Side-chain swaps in a minibinder against an electron transfer flavoprotein domain

The target was a bacterial electron transfer flavoprotein alpha subunit C-terminal domain-containing protein: MPGVPELMKIQPPTALDDLRVSFKGYIEPPYGDVDITKVPILVSVGRGLQQRENLVLAEELAAVLGGTVSASRPVVDQGWLPSSRLVGKSGKTVKPKLYLALGISGAPEHIEGMREAELVVAVNTDEMAPIYDIAHFGTAVDALTLLLVLIEKIKATKGD

The starting design was a 63-residue minibinder: MKKVNLKKLKYVVDIIAELIEAVMNNDEEKLRRILEDALALIEEDDDDDVSIYFVKPDIRRRQ

Predicted starting complex, target first:
């Protein structure tokens, strides 16, 4: 005997509508008005970010730094980011002040698009990744774990 | 966080944060110094547990 009419006054979260509008709500770069060839700070992501949902961390870091997120071919091919964010021979050639490569192995086509960056910092768990041949500073740690700690470090410095 | 490697991670993150700050301030001398100091520490440190980063300090590759 069910006996009790259900009380289903749980309002749906409004956040679902916000998620549908722009992916992020504040930055609506999907119509290609972001020209990554002119951005001085690029936070570039590859397959080492593991899942599309982790892009929000790269976007957060880029926002804190005043830069933009760019991508390697595998990220674009999987639909995580549009082709306007692609760095490499078949994408954009960029010369930022900072190229922070997160989870990018450094295929020759990718390197051709970014080797002129003033400072290249690379983070990849594969110590033999070709990206390290051109990076000024590199570390063989998990890109997600580093990204979390780095965001906290930068925010602590600024939030005081 | 990985409990075993937290100190190493924070150390690397501190270097990266300093590099970023130098870039944002357009301070090439500080940028070069940070890279050279990081390289010198690798060469002086025999602890095989701390060799988790690579440094190439020549940042003026463009001519």
């Amino acid at each position: 005997m069910p006996g009790v009419p259900e009380l289903m006054k749980i309002q749906p979260p409004t956040a679902l509508d916000d998620l549908r509008v722009s992916f992020k709500g504040y930055i609506e770069p999907p119509y290609g008005d972001v020209d990554i060839t002119k951005v001085p700070i690029l936070v570039s992501v590859g397959r080492g970010l593991q899942q599309r949902e982790n892009l929000v961390l790269a976007e957060e870091l880029a926002a804190v730094l005043g830069g933009t997120v760019s991508a390697s071919r595998p990220v674009v091919d999987q639909g995580w980011l549009p082709s306007s964010r692609l760095v490499g021979k078949s994408g954009k050639t960029v010369k930022p002040k900072l190229y922070l490569a997160l989870g990018i192995s450094g295929a020759p086509e990718h390197i051709e698009g970014m080797r002129e960056a003033e400072l290249v910092v690379a983070v990849n768990t594969d110590e033999m990744a070709p990206i390290y041949d051109i990076a000024h500073f590199g570390t063989a740690v998990d890109a997600l774990t580093l990204l979390l700690v780095l965001i906290e470090k930068i925010k602590a410095t600024k939030g005081d | 966080m990985k409990k075993v490697n937290l100190k190493k991670l924070k150390y690397v993150v501190d270097i990266i944060a300093e590099l970023i700050e130098a870039v944002m301030n357009n301070d090439e001398e500080k940028l070069r110094r940070i890279l050279e100091d990081a390289l010198a520490l690798i060469e002086e440190d025999d602890d095989d547990d701390v060799s988790i980063y690579f440094v190439k300090p020549d940042i003026r590759r463009r001519q």

The binder's first helix lay across the target's strand residues Leu119, Val121 and Phe137 and helical residues Leu146, Val149, Leu150 and Lys153. A binder loop followed the target's backbone from His136 to Ala140. Below, residues numbered up to 63 are the binder's, and higher numbers the target's. All structures and outcomes were computed rather than measured.

The first mutant had asparagine in place of Glu28, glutamine in place of Phe54 and serine in place of Arg61. Only Phe54 had engaged the target, at Tyr132 and Gly138. Relative to the start, the swaps seemed to leave predicted complex formation unaffected and were set aside. Gln54 kept the backbone hydrogen bond to Gly138 and bonded to Tyr132's backbone, perhaps offsetting the missing ring.

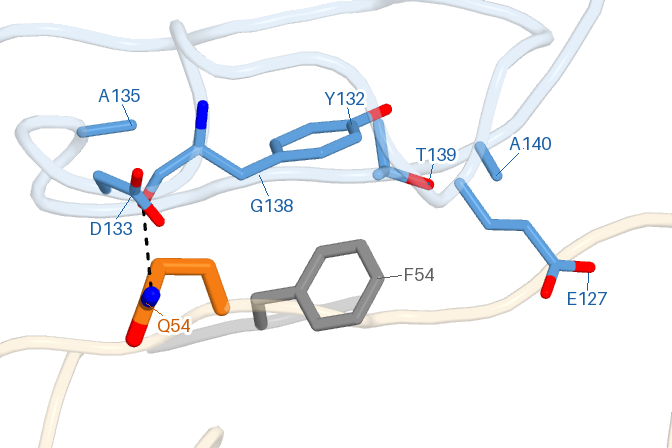
Glutamine (orange) in place of Phe54 (gray), with target Tyr132 and Gly138 (blue). Each close-up shows one of several predicted models, with close polar atoms joined by dashes; the text counts only contacts that most of the models share.

Next came glutamine in place of Val13, glutamate in place of Ala17 and methionine in place of Phe54. Val13 had nestled among Leu146, Val149, Leu150 and Lys153, and Ala17 against Lys153. This mutant was modelled as a severely compromised binder, with no reliable placement. Burying polar glutamine among hydrocarbon side chains may have been costly.

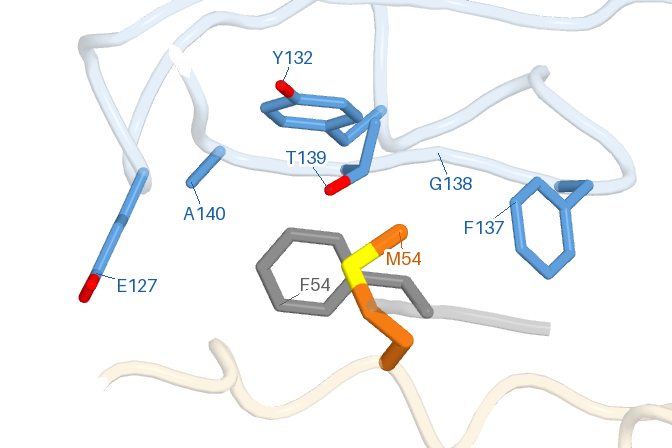
Methionine in place of Phe54, overlaid on the earlier pose, with target Tyr132 and Gly138.

Isoleucine in place of Val23, glycine in place of Leu35 and leucine in place of Phe54 followed. Val23 had touched Lys97 and Leu119, while Leu35 met His136 and Phe137. The binder carrying these swaps was predicted to underperform the start. Ile23 kept its partners, but Gly35 lost contact and Leu54 only grazed the target, suggesting a loss of useful packing.

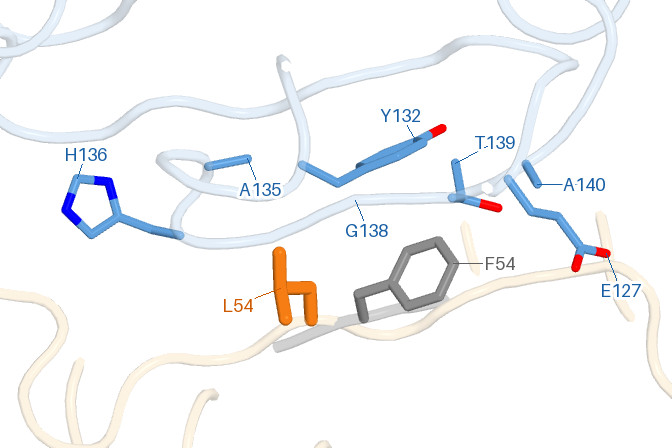
Leucine in place of Phe54, with target Tyr132 and His136.

Another mutant had asparagine in place of Asp14, proline in place of Val55 and lysine in place of Arg62. Asp14 had formed a salt bridge with Lys153, Val55 rested on Phe137, and Arg62 lay near Lys95. Relative to the start, the swaps seemed to disfavor modelled complex formation. Asn14 offered Lys153 only a hydrogen bond, Pro55 shifted to Ala135 and His136, and Ile52 lost its backbone bonds; any of these might have mattered.

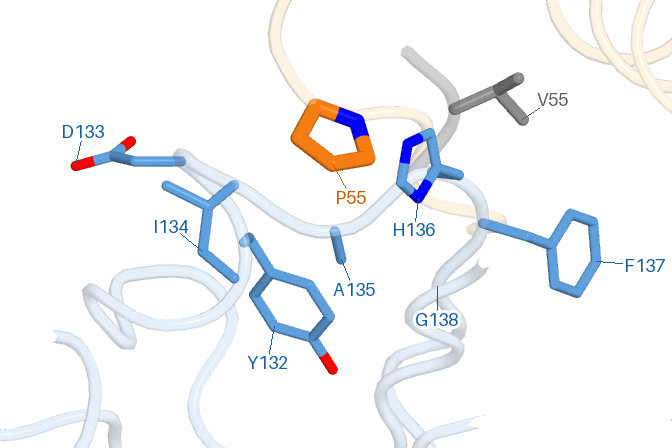
Proline in place of Val55, with the old binder overlaid on the new pose beside target Ala135, His136 and Phe137.

Leucine in place of Ile52 came with alanine in place of Phe54 and leucine in place of Ile59. Ile52's backbone had bonded to Thr139 and Ala140, and Ile59 had touched His136. This mutant behaved computationally as a binder equivalent to the start. Leu59 lost contact, but Leu52 and Ala54 settled against Phe137, possibly compensating.

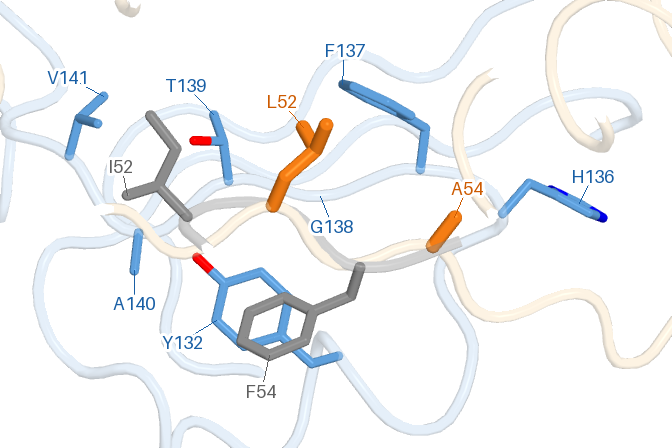
Alanine in place of Phe54 and leucine in place of Ile52, with target Phe137 and Thr139.

Then came serine in place of Val12, isoleucine in place of Phe54 and arginine in place of Lys56. Val12 had touched Phe137 and Thr139; Lys56 had bonded to the backbone of Tyr132, Asp133 and His136. This binder roughly matched the start in predicted binding. Arg56 only brushed Ala135, a loss perhaps balanced by Ser12 bonding to Thr139 and Ile54 meeting Phe137.

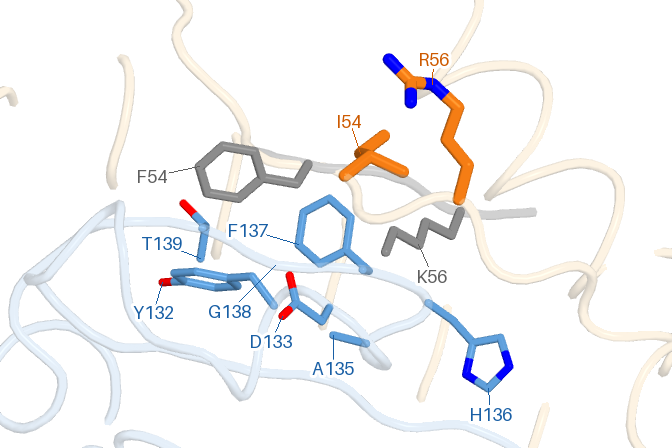
Isoleucine in place of Phe54 and arginine in place of Lys56, with target Ala135 and Phe137.

The next mutant had leucine in place of Val13, tryptophan in place of Ile16 and valine in place of Leu31. Ile16 had sat among Val121, Phe137, Leu146 and Leu150, and Leu31 against Leu119. Relative to the start, the swaps were predicted to strongly disfavor complex formation. No dependable pose emerged; the larger side chains at 13 and 16 plausibly overfilled the site.

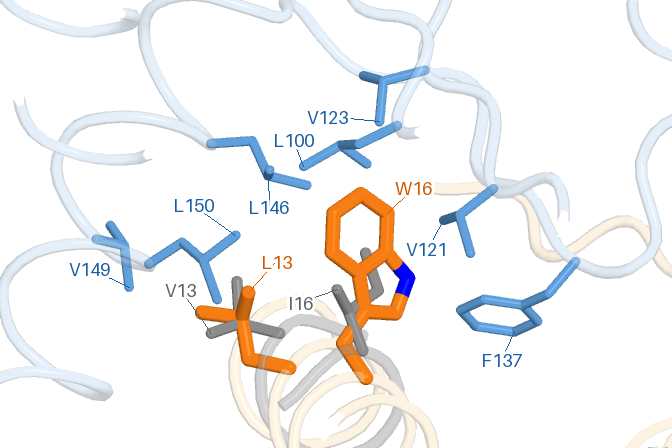
Tryptophan in place of Ile16 and leucine in place of Val13, with target Val121, Phe137 and Leu150.

Proline in place of Asp46, which had no lasting contact, accompanied leucine in place of Ile52 and proline in place of Phe54. This mutant was modelled as a compromised binder. Leu52 reached Phe137, but Pro54 disengaged, and Tyr53 and Val55 left Phe137. Proline lacks a backbone amide hydrogen and probably disrupted the pairing with Gly138.

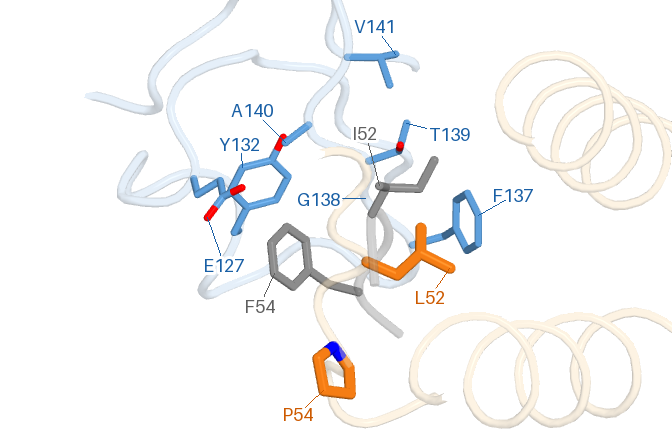
Proline in place of Phe54 and leucine in place of Ile52, with target Phe137 and Gly138.

Next were proline in place of Ala17, glutamine in place of Tyr53 and arginine in place of Lys56. Tyr53 had lain against Phe137 and Thr139. This binder fell far short of the start in predicted binding, and its position was uncertain. Proline may have distorted the first helix.

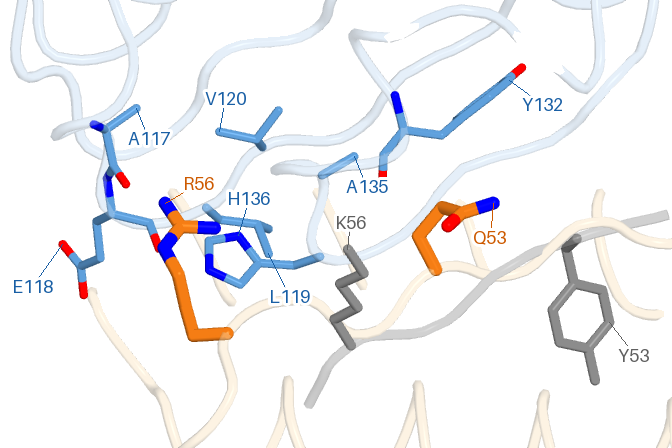
Glutamine in place of Tyr53 and arginine in place of Lys56, overlaid on the earlier pose, with target Tyr132 and His136.

The loop beside target residues 137 to 140 then received leucine in place of Ile52, valine in place of Tyr53 and asparagine in place of Phe54. Relative to the start, predicted complex formation seemed unaffected. Leu52 met Phe137, while Val53 and Asn54 both paired with Gly138's backbone, suggesting that the loop could adjust to different side chains.

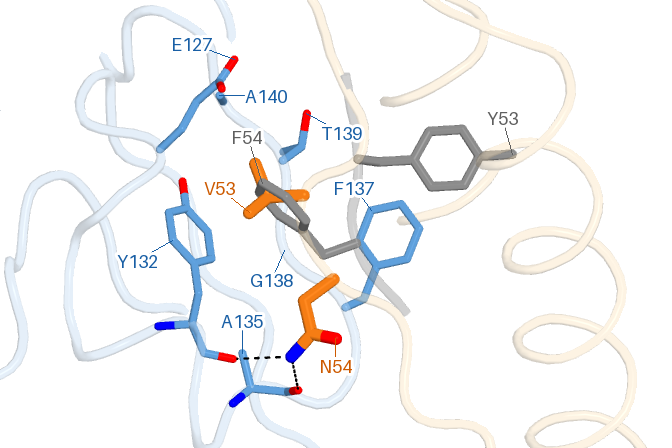
Asparagine in place of Phe54 and valine in place of Tyr53, with target Tyr132 and Gly138.

Another mutant combined glutamine in place of Met1, leucine in place of Ile52 and asparagine in place of Arg62. Met1 had grazed Thr145, and Arg62 had sat near the similarly charged Lys95. It was modelled as an improved binder and became the best design so far, carrying all three swaps forward. Gln1 and Asn62 made no lasting contact, and Leu52 kept the backbone bond to Thr139. Reduced repulsion may have helped, though no swap was tested alone.

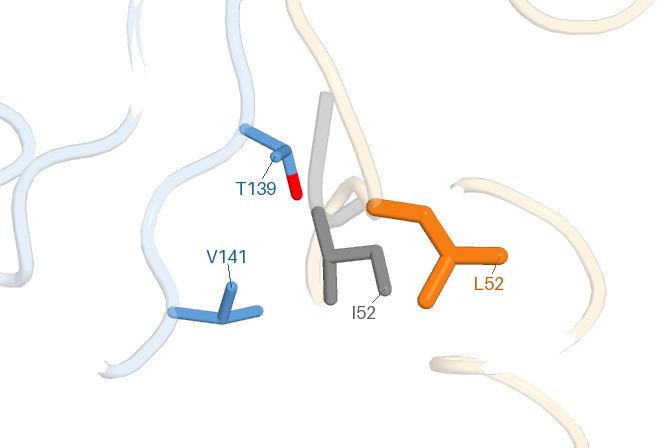
Leucine in place of Ile52, with target Thr139 and Val141.

That design received alanine in place of Val13, lysine in place of Leu31 and glutamate in place of Tyr53, whose old partners included Leu146, Leu119 and Phe137, respectively. The resulting binder was predicted to greatly underperform the best design so far. Ala13 no longer reached Leu146 or Leu150, Lys31 stayed against Leu119, and Glu53 scarcely met the target. Lost packing and charges near hydrophobic surface were likely causes.

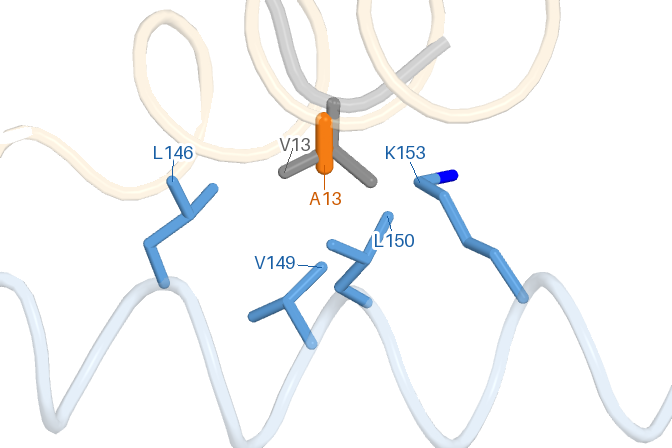
Alanine in place of Val13, with target Leu146, Val149 and Leu150.

Phenylalanine in place of Val12 came with isoleucine in place of Asp14 and arginine in place of Phe54. Here Val12 had grazed Thr139, Asp14 paired with Lys153, and Phe54 touched Tyr132 and Gly138. Relative to the best design so far, the swaps seemed to strongly disfavor modelled complex formation. Without a trustworthy pose, crowding at 12 and the missing salt bridge remained only possible explanations.

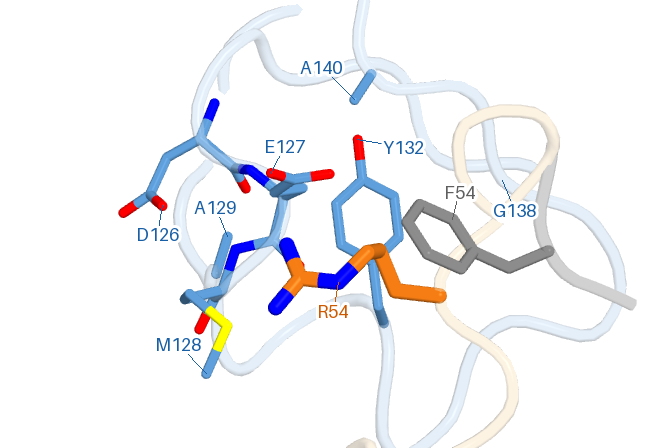
Arginine in place of Phe54, overlaid on the earlier pose, with target Glu127 and Tyr132.

Glutamine then stood in place of Val13, Val23 and Phe54, whose partners included Leu150, Leu119 and Tyr132, respectively. This mutant behaved computationally as a severely compromised binder and could not be placed reliably. Since Gln54 had been tolerated earlier, the polar swaps in the helix were the likelier cause.

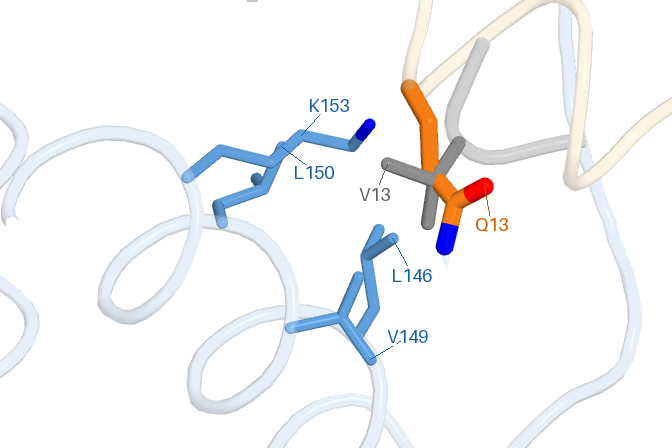
Glutamine in place of Val13, with target Leu146, Val149 and Leu150.

Arginine in place of Lys2, proline in place of Ser51 and lysine in place of Arg60 altered loop residues without lasting target contacts. This binder was predicted to outperform the best design so far, and all three swaps were kept. Arg2 and Pro51 stayed clear of the target, while Lys60 formed a salt bridge with Glu116 and Val50 reached Glu127. Either contact may have helped, as might a stiffer loop.

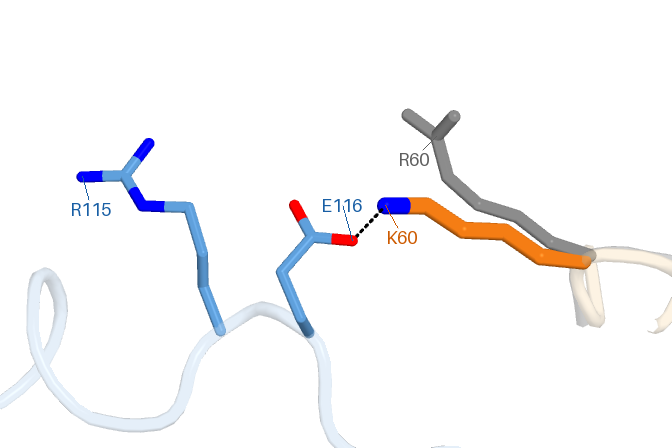
Lysine in place of Arg60, with target Arg115 and Glu116.

Next came histidine in place of Val12, lysine in place of Tyr53 and arginine in place of Lys56. Val12 and Tyr53 had both touched Phe137 and Thr139, while Lys56 met Asp133 and His136. Relative to the best design so far, the swaps seemed to disfavor predicted complex formation. His12 bonded to Thr139, Lys53 turned to Glu127, and Arg56 kept the backbone bond to His136. Neither 12 nor 53 still covered Phe137, a plausible cost.

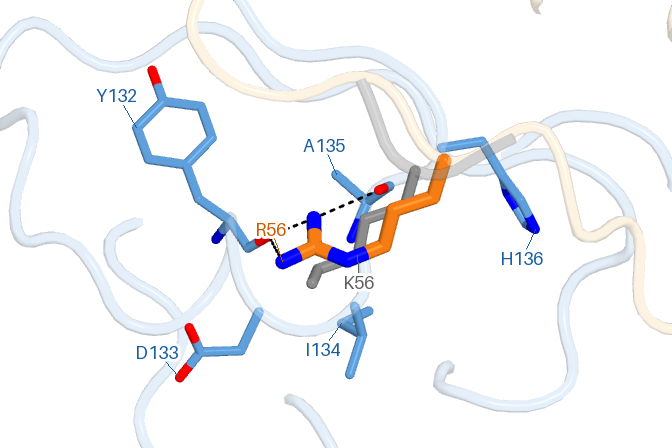
Arginine in place of Lys56, with target Asp133, Ala135 and His136.

Histidine in place of Val12 recurred with glutamate in place of Lys10 and arginine in place of Lys30. Lys10 had brushed Val149, and Lys30 had no regular partner. This mutant was modelled as a compromised binder beside the best design so far. His12 again bonded to Thr139 and left Phe137, and Lys60's salt bridge disappeared. Serine had made the same trade without evident cost, so histidine's bulk may have contributed.

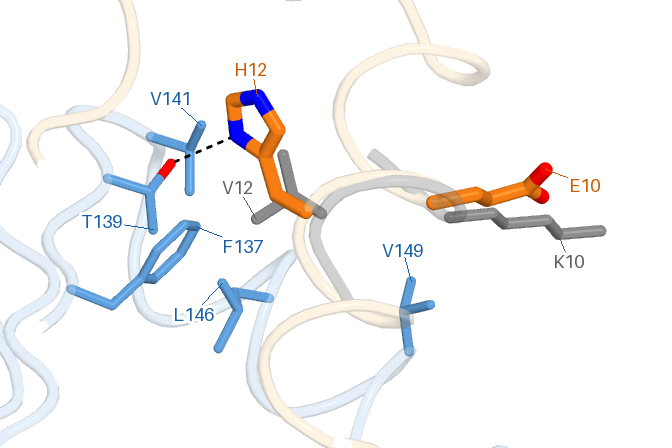
Histidine in place of Val12 and glutamate in place of Lys10, with target Phe137, Thr139 and Val149.

The best design overall, predicted to bind better than the start, carried Gln1, Arg2, Pro51, Leu52, Lys60 and Asn62: QRKVNLKKLKYVVDIIAELIEAVMNNDEEKLRRILEDALALIEEDDDDDVPLYFVKPDIKRNQ

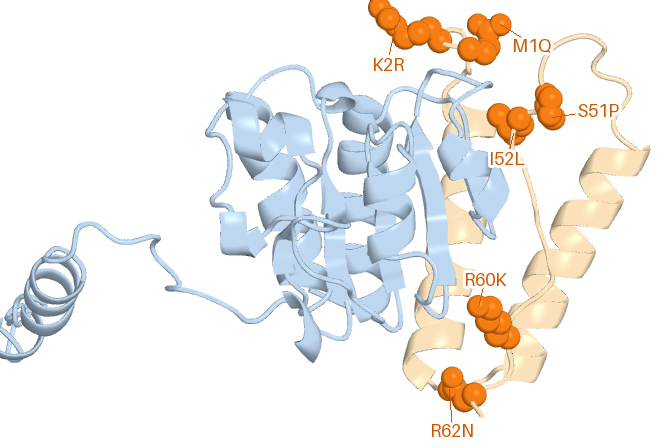
The final complex, with the target pale blue, the binder pale orange and the swapped side chains as orange spheres.

The predictions favored a hydrophobic helix face: valine at 13 against the target's Leu146 and Leu150, isoleucine at 16 against Val121 and Phe137, and compact residues at 12 and 17. Asp14 paired with Lys153, while Val23, Leu31 and Leu35 extended the nonpolar surface. In the loop, they favored backbone pairing with Gly138 and His136 and an uncharged residue at 53, while 54 accepted varied side chains. Predicted gains accompanied lysine at 60 near Glu116 and a neutral residue at 62. Swaps always came in groups, so individual roles remained inferences, but the predictions argued against resizing Val13 or making it polar, bulk at 12 or 16, glycine at 35, and proline at 17, 54 or 55.